Q: The target is a Rieske domain-containing protein from Planctomycetota.

Target sequence: MAYHPAVPLAELAPGVGRLVELNGKKIALFLTEGQVYAIDEICPHRGAPMHEGECEGLFVTCPWHNASFDLQTGKHQCPPAKSDLAVYPVRVVGETVEIDVG

Starting minibinder: SARLYRRLGELERQHAGLSEQKRAVLERIQAAGGAGASDADVMLYRFLARQARLVMMQINAVEDLIEEEERRMQ

A model of the two together, with the target as the first chain:
């Protein structure tokens, strides 16, 4: 278990992805449905920046293709995605978002 | 065909324009501290993100037609 401080919670706007870098990993954060989610920034299809993806409810869609992923599990929802995204445990401690990057 | 490549160029320019606007709005949201961003900017960002994705879907569709056309010519 290796939670690291990532960003103040106040820096997240609902439905707007935020890129953070922790321990050499690029991670996209989303505040949606009252919860914070963390996924790999790099889309497995073509490497698209996932923090720029359209967030609706608990799903995010790759900005370069119509590849959609479940923010809770990382599972892809339909073609063209063939691989799931990694998801990371997140917690809020005080006013800070922390991410377990492994 | 020249028509498909011309359409692709038009779509790519549209996408680039939307992407530039989207990133400018994102910078304003981040400068405001996320939670301090105006509702208008958040809504504008999400609208631009949706529009950019829709244009990219059209780009992908045109690219598929070009690839199919080129396969038939081989």

A: Every structure and outcome here is predicted, with nothing measured in a lab.

Q: What does R23H+G33H+Y45T do to the binder?

A: The modelled interface deteriorates sharply. Originally, binder Tyr45 rests against target Val16, loop residue Gly33 grazes target Ala10 and Glu11, and binder Arg23 has no steady partner. Threonine may be too short to replace the ring, but the variant cannot be placed reliably, so its contacts are unknown.

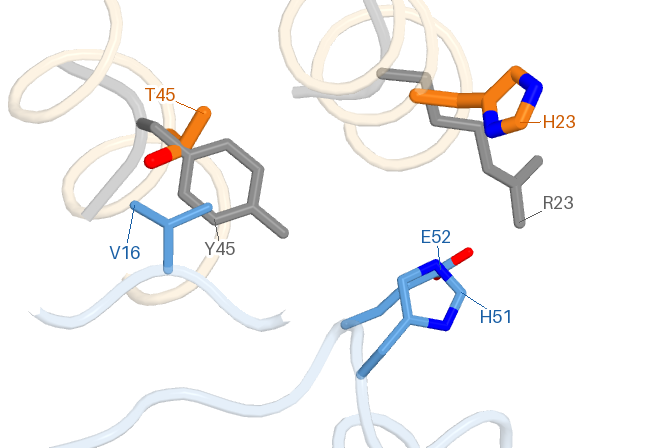
Y45T and R23H near target Val16, His51 and Glu52, with old side chains gray, new ones orange and target residues blue. In every panel, a dashed line is a polar contact in that particular model; only those that persist from model to model count as bonds in the text.

Q: How about I29E+R50Y?

A: The modelled interface deteriorates badly, leaving no trustworthy binding arrangement. Binder Ile29, on helix 1, covers target Val16, while Arg50, on helix 2, forms salt bridges with target Glu54 and Glu56. The swaps plausibly put charge beside a hydrophobic spot while removing it where it is useful.

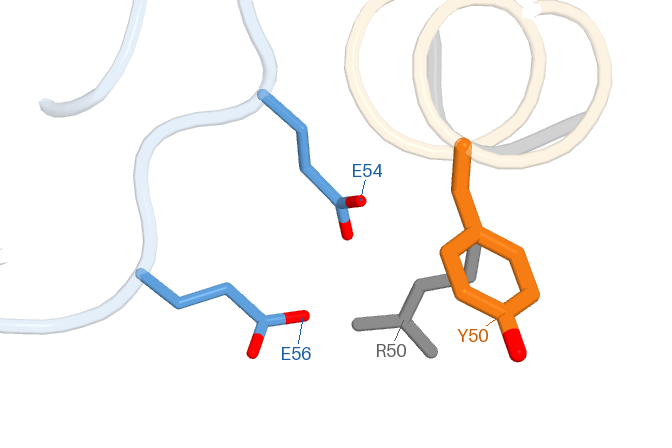
R50Y, overlaid on the earlier pose, beside target Glu54 and Glu56.

Q: And K22L+L26I, both on helix 1?

A: The modelled interface deteriorates, so the starting design remains the current lead. Its Lys22 hydrogen-bonds to the backbone of target Glu52, and its Leu26 brushes target Val16, Gly17 and His51. Leucine's side chain cannot donate that bond, which may matter, though the variant's placement is uncertain.

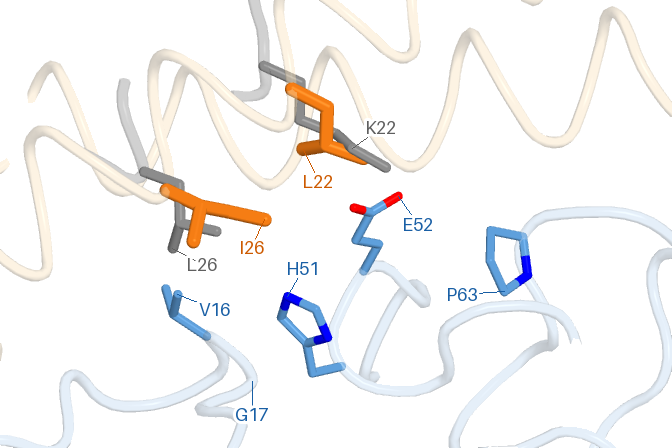
L26I and K22L near target Val16, Gly17, His51 and Glu52.

Q: What comes of Q30E+A49L?

A: The modelled interface improves, making this the current lead. Neither position had a steady contact before. Now binder Leu49 lies against target Glu52, and Glu30 just reaches target Arg18. Binder Lys22 trades its backbone bond for a salt bridge with target Glu52, and binder Val42 meets target Val16. Leucine probably fills space that alanine leaves empty, though neither swap is isolated.

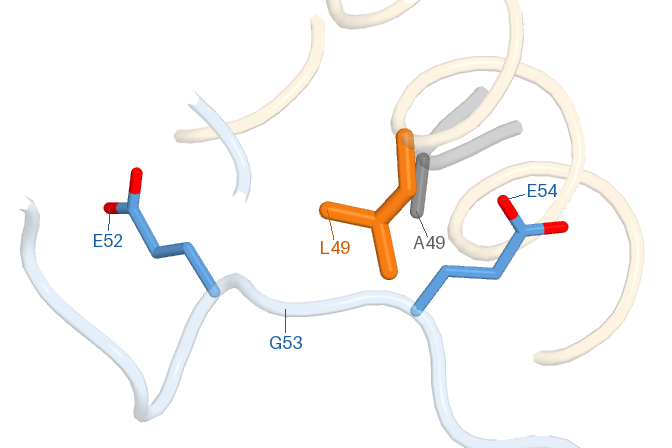
A49L beside target Glu52, Gly53 and Glu54.

Q: What about M56K+N60M, further along helix 2?

A: The modelled interface holds about level, and the swaps are dropped. Lysine leans on target Trp64 as methionine did. Binder Met60 gives up asparagine's hydrogen bond to that tryptophan's backbone but packs against target Arg46 and Trp64, while binder Met57 gains target His65. Gains and losses may cancel.

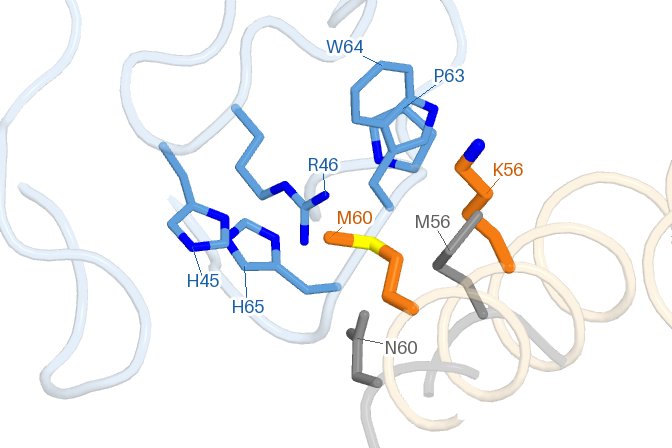
N60M and M56K near target Arg46, Trp64 and His65.

Q: How does E30Q+L49F+R50K fare?

A: The modelled interface deteriorates greatly, with no dependable placement. In the current lead, Glu30 skims target Arg18, Leu49 meets target Glu52, and Arg50 pairs with target Glu54. Lysine keeps the charge, so arginine's shape or phenylalanine's bulk could matter.

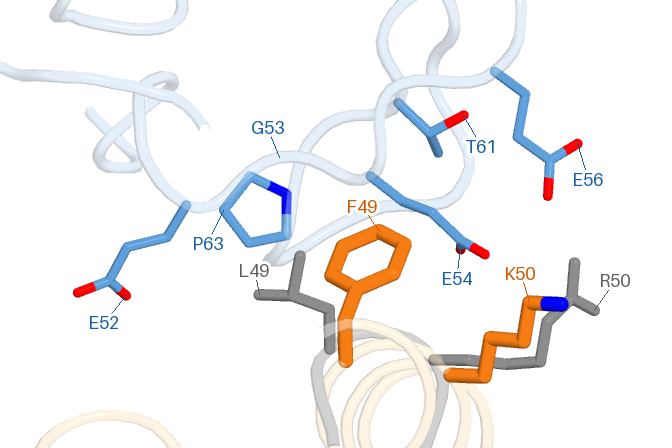
L49F and R50K, overlaid on the earlier pose, near target Glu52, Glu54 and Glu56.

Q: And A35S+R46L+M57I?

A: The modelled interface is essentially unchanged, and the current lead stays. In the binder's loop, Ser35 keeps alanine's contacts with target Ala10 and adds a hydrogen bond to its backbone. Binder Leu46 loses arginine's bond to the backbone of target Cys55, and Ile57 only grazes target Asn66, where methionine packed. The extra bond may offset those losses.

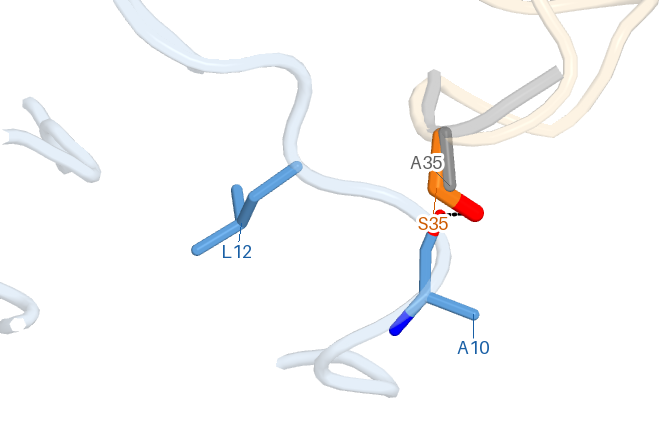
A35S beside target Ala10 and Leu12.

Q: What happens with V42I+N60M?

A: This design improves the modelled interface and becomes the current lead. Binder Ile42 keeps valine's contact with target Val16, and Met60 again trades a hydrogen bond for packing against target Arg46 and Trp64. Binder Met57 gains target His65, and binder Asp64 forms a salt bridge with target Arg46. Since N60M is neutral alongside M56K, its companion swap seems to matter.

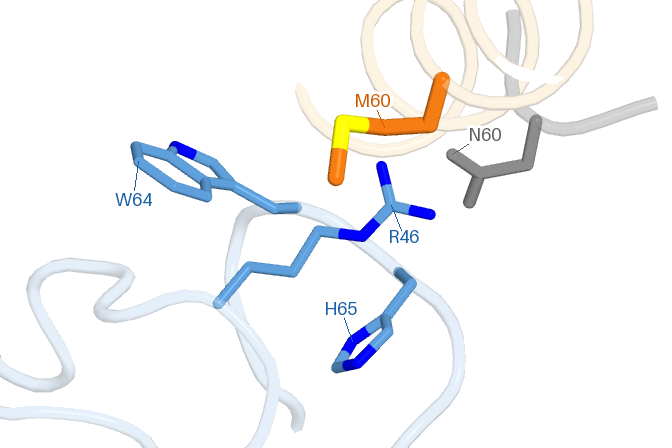
N60M near target Arg46, Trp64 and His65.

Q: What about L49K+R53V+D64N?

A: The modelled interface deteriorates severely, and the new contacts cannot be read with confidence. The current lead's Arg53 forms a salt bridge with target Glu54, lies against Thr61 and Pro63, and hydrogen-bonds to Asn66. Valine could hardly do all that. The other swaps also alter the binder's partners for target Glu52 and Arg46.

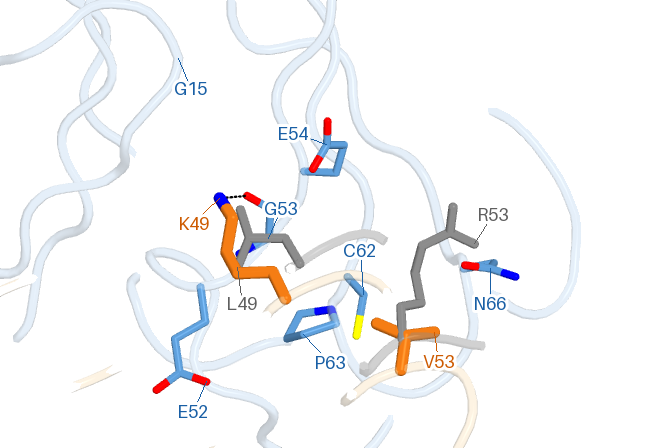
R53V and L49K near target Glu52, Glu54, Pro63 and Asn66.

Q: And R46L+R53H?

A: Here the modelled interface deteriorates. Binder His53 keeps target Pro63 and Asn66 and bonds to the His65 backbone, but loses Glu54 and Thr61. Binder Leu46 again lacks the bond to target Cys55. R46L is tolerated in an earlier combination, so losing Arg53 is the likelier cause.

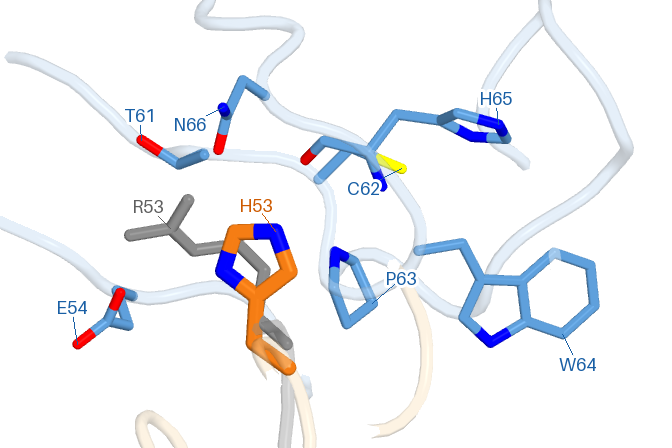
R53H among target Glu54, Pro63, His65 and Asn66.

Q: What does K22R+L49M+R50F do?

A: The modelled interface deteriorates. Binder Arg22 preserves the salt bridge to target Glu52, but Met49 shifts from that residue to target Glu54. Binder Phe50 touches Glu54 without arginine's salt bridge, so this acid probably ends up with less charge compensation.

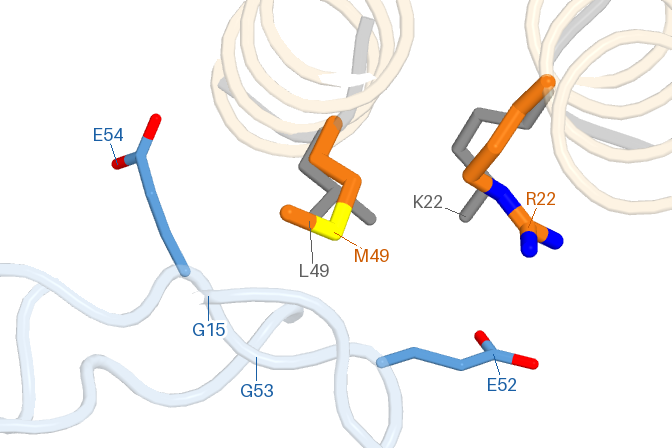
L49M and K22R near target Glu52, Gly53 and Glu54.

Q: How about L26V+R53I?

A: A large deterioration of the modelled interface follows. Binder Val26 loses leucine's light touch on target Val16, and Ile53 retains only target Pro63 among arginine's partners. The binder's Met57 also leaves target His65, and its Asp64 no longer pairs with target Arg46. Position 53 appears to need reach and a polar tip.

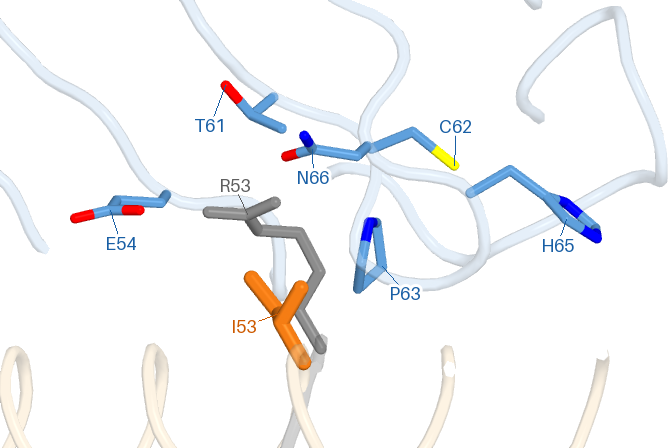
R53I near target Glu54, Thr61, Pro63 and Asn66.

Q: And K22N+L49I+R50I?

A: The modelled interface deteriorates steeply. Binder Asn22 has no steady partner, and both isoleucines settle against target Glu54. The salt bridges from binder positions 22 and 50 to target Glu52 and Glu54 vanish, suggesting that packing alone serves this acidic stretch poorly.

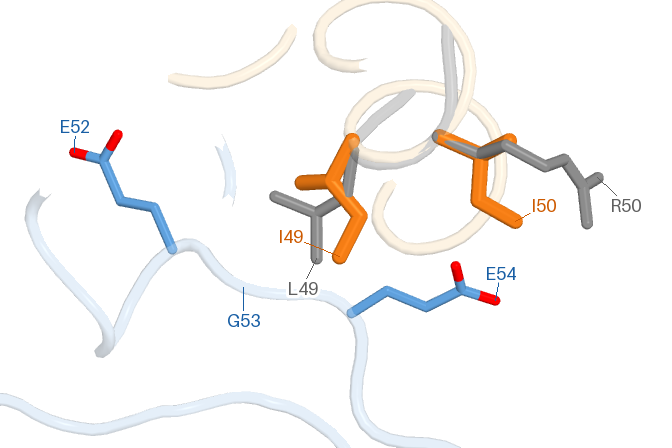
L49I and R50I beside target Glu52, Gly53 and Glu54.

Q: What comes of G33H+Y45I+R46Y?

A: The modelled interface deteriorates heavily, and the binder's position becomes uncertain. The swaps replace a glycine near target Ala10 and Glu11, the ring on target Val16, and the arginine bonded to target Cys55. Any of them could be responsible.

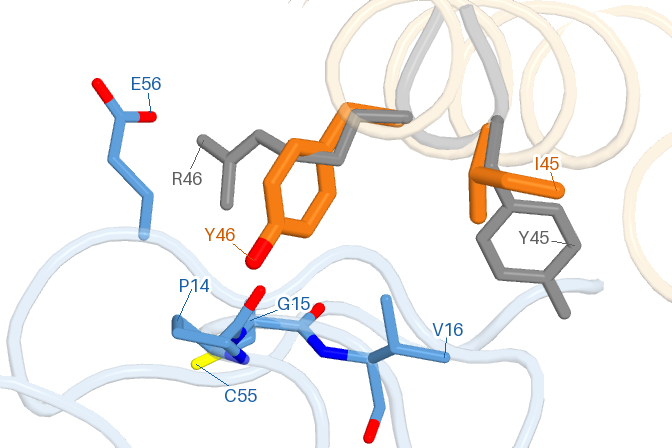
R46Y and Y45I, overlaid on the earlier pose, near target Val16, Cys55 and Glu56.

Q: How does R53H+M57H fare?

A: The modelled interface deteriorates. Binder His53 reaches target Pro63, Asn66 and the His65 backbone, but again misses Glu54. Binder His57 only skims target Trp64 and Asn66, where methionine lay against His65 and Asn66. Longer, flexible side chains seem to fit better.

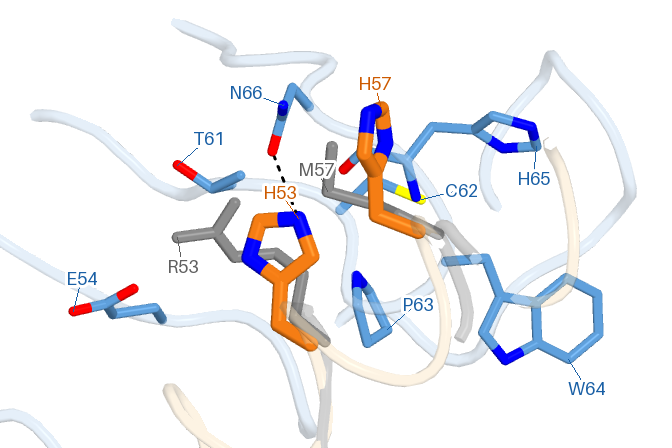
R53H and M57H near target Glu54, Pro63, His65 and Asn66.

Q: What about I42L+L54F+M56K?

A: The modelled interface improves, and this design takes over as the current lead. Binder position 42 moves from target Val16 to Pro14, Lys56 keeps methionine's contact with target Trp64, and binder position 54 has no steady contact either way. Binder Arg46 leaves the backbone of target Cys55 to lie against Glu54 and Glu56, forming a salt bridge with Glu54. That rearrangement may explain the gain, but no single swap can be credited.

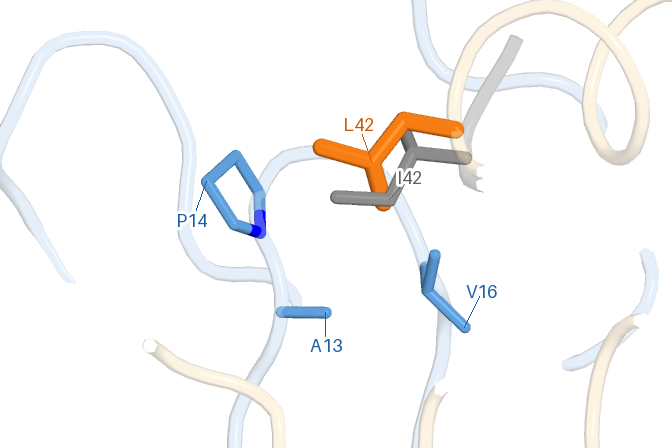
I42L beside target Ala13, Pro14 and Val16.

Q: And L26F+L42I+L49I?

A: The modelled interface deteriorates sharply. Binder Phe26 sits more fully on target Val16, Ile42 exchanges target Pro14 for Ala13 and Val16, and Ile49 adds target Glu54 to Glu52. Binder Arg46, however, returns to target Cys55, and losing its acidic partners may outweigh the added packing.

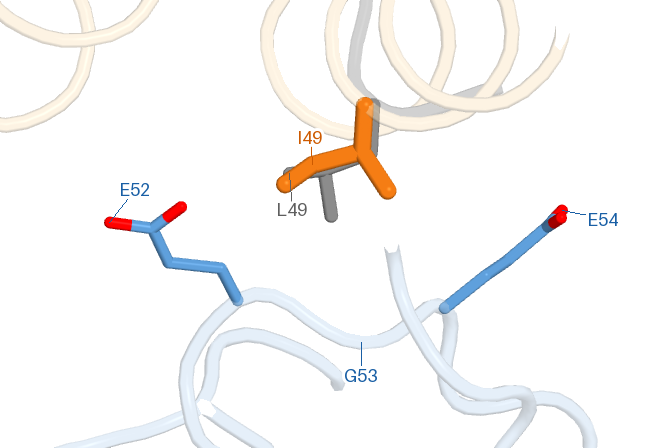
L49I beside target Glu52, Gly53 and Glu54.

Q: What happens with L26S+Y45F+D64N?

A: The modelled interface deteriorates greatly. Binder Phe45 covers target Val16 as tyrosine did, while the binder's Ser26 and Asn64 lose only faint contacts with target Val16 and Arg46, respectively. The contacts do not explain so large a drop.

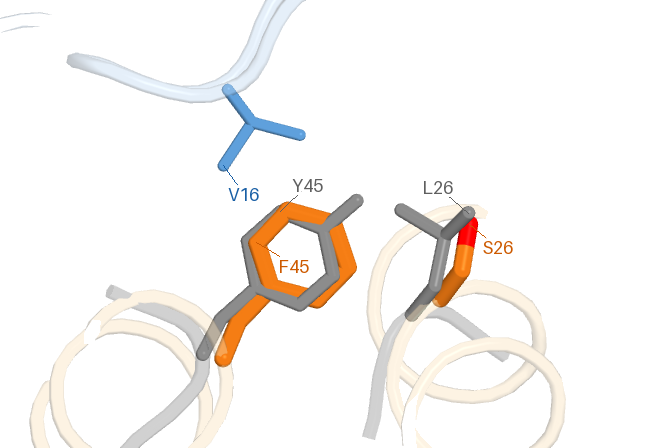
Y45F and L26S near target Val16.

Q: Which design is best overall?

A: It is the one carrying Q30E+V42L+A49L+L54F+M56K+N60M relative to the start. Its modelled interface is far better and is predicted with confidence.

Final sequence: SARLYRRLGELERQHAGLSEQKRAVLERIEAAGGAGASDADLMLYRFLLRQARFVKMQIMAVEDLIEEEERRMQ

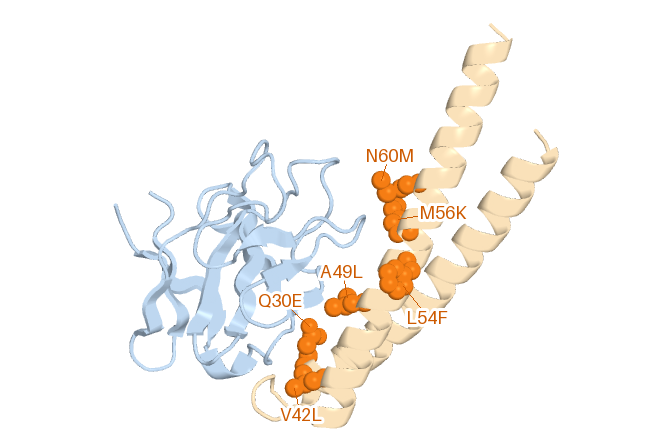
The final complex, with the target pale blue, the binder pale orange and side chains that differ from the start as orange spheres.

Q: What does this target want from a binder?

A: The predictions favor long, positive side chains facing the target's Glu52, Glu54 and Glu56, supplied by binder Lys22, Arg46, Arg50 and Arg53. Arg53 also reaches target Thr61, Pro63 and Asn66.

Around those charges, they favor well-fitted packing: binder Leu49 on target Glu52, Tyr45 on target Val16, and Leu42 on target Pro14, with the loop's Ala35 bonded backbone to backbone with target Ala10. The binder's flexible Lys56, Met57 and Met60 cover the target's Trp64, His65, Asn66 and Arg46.

They disfavor replacing binder Arg50 or Arg53 with shorter or uncharged residues, and extra hydrophobic contact at the cost of salt bridges. Every design that replaces binder Lys22, Leu26, Tyr45 or Leu49 also fares worse, though always with other swaps present, so the predictions favor keeping these without showing that each is essential.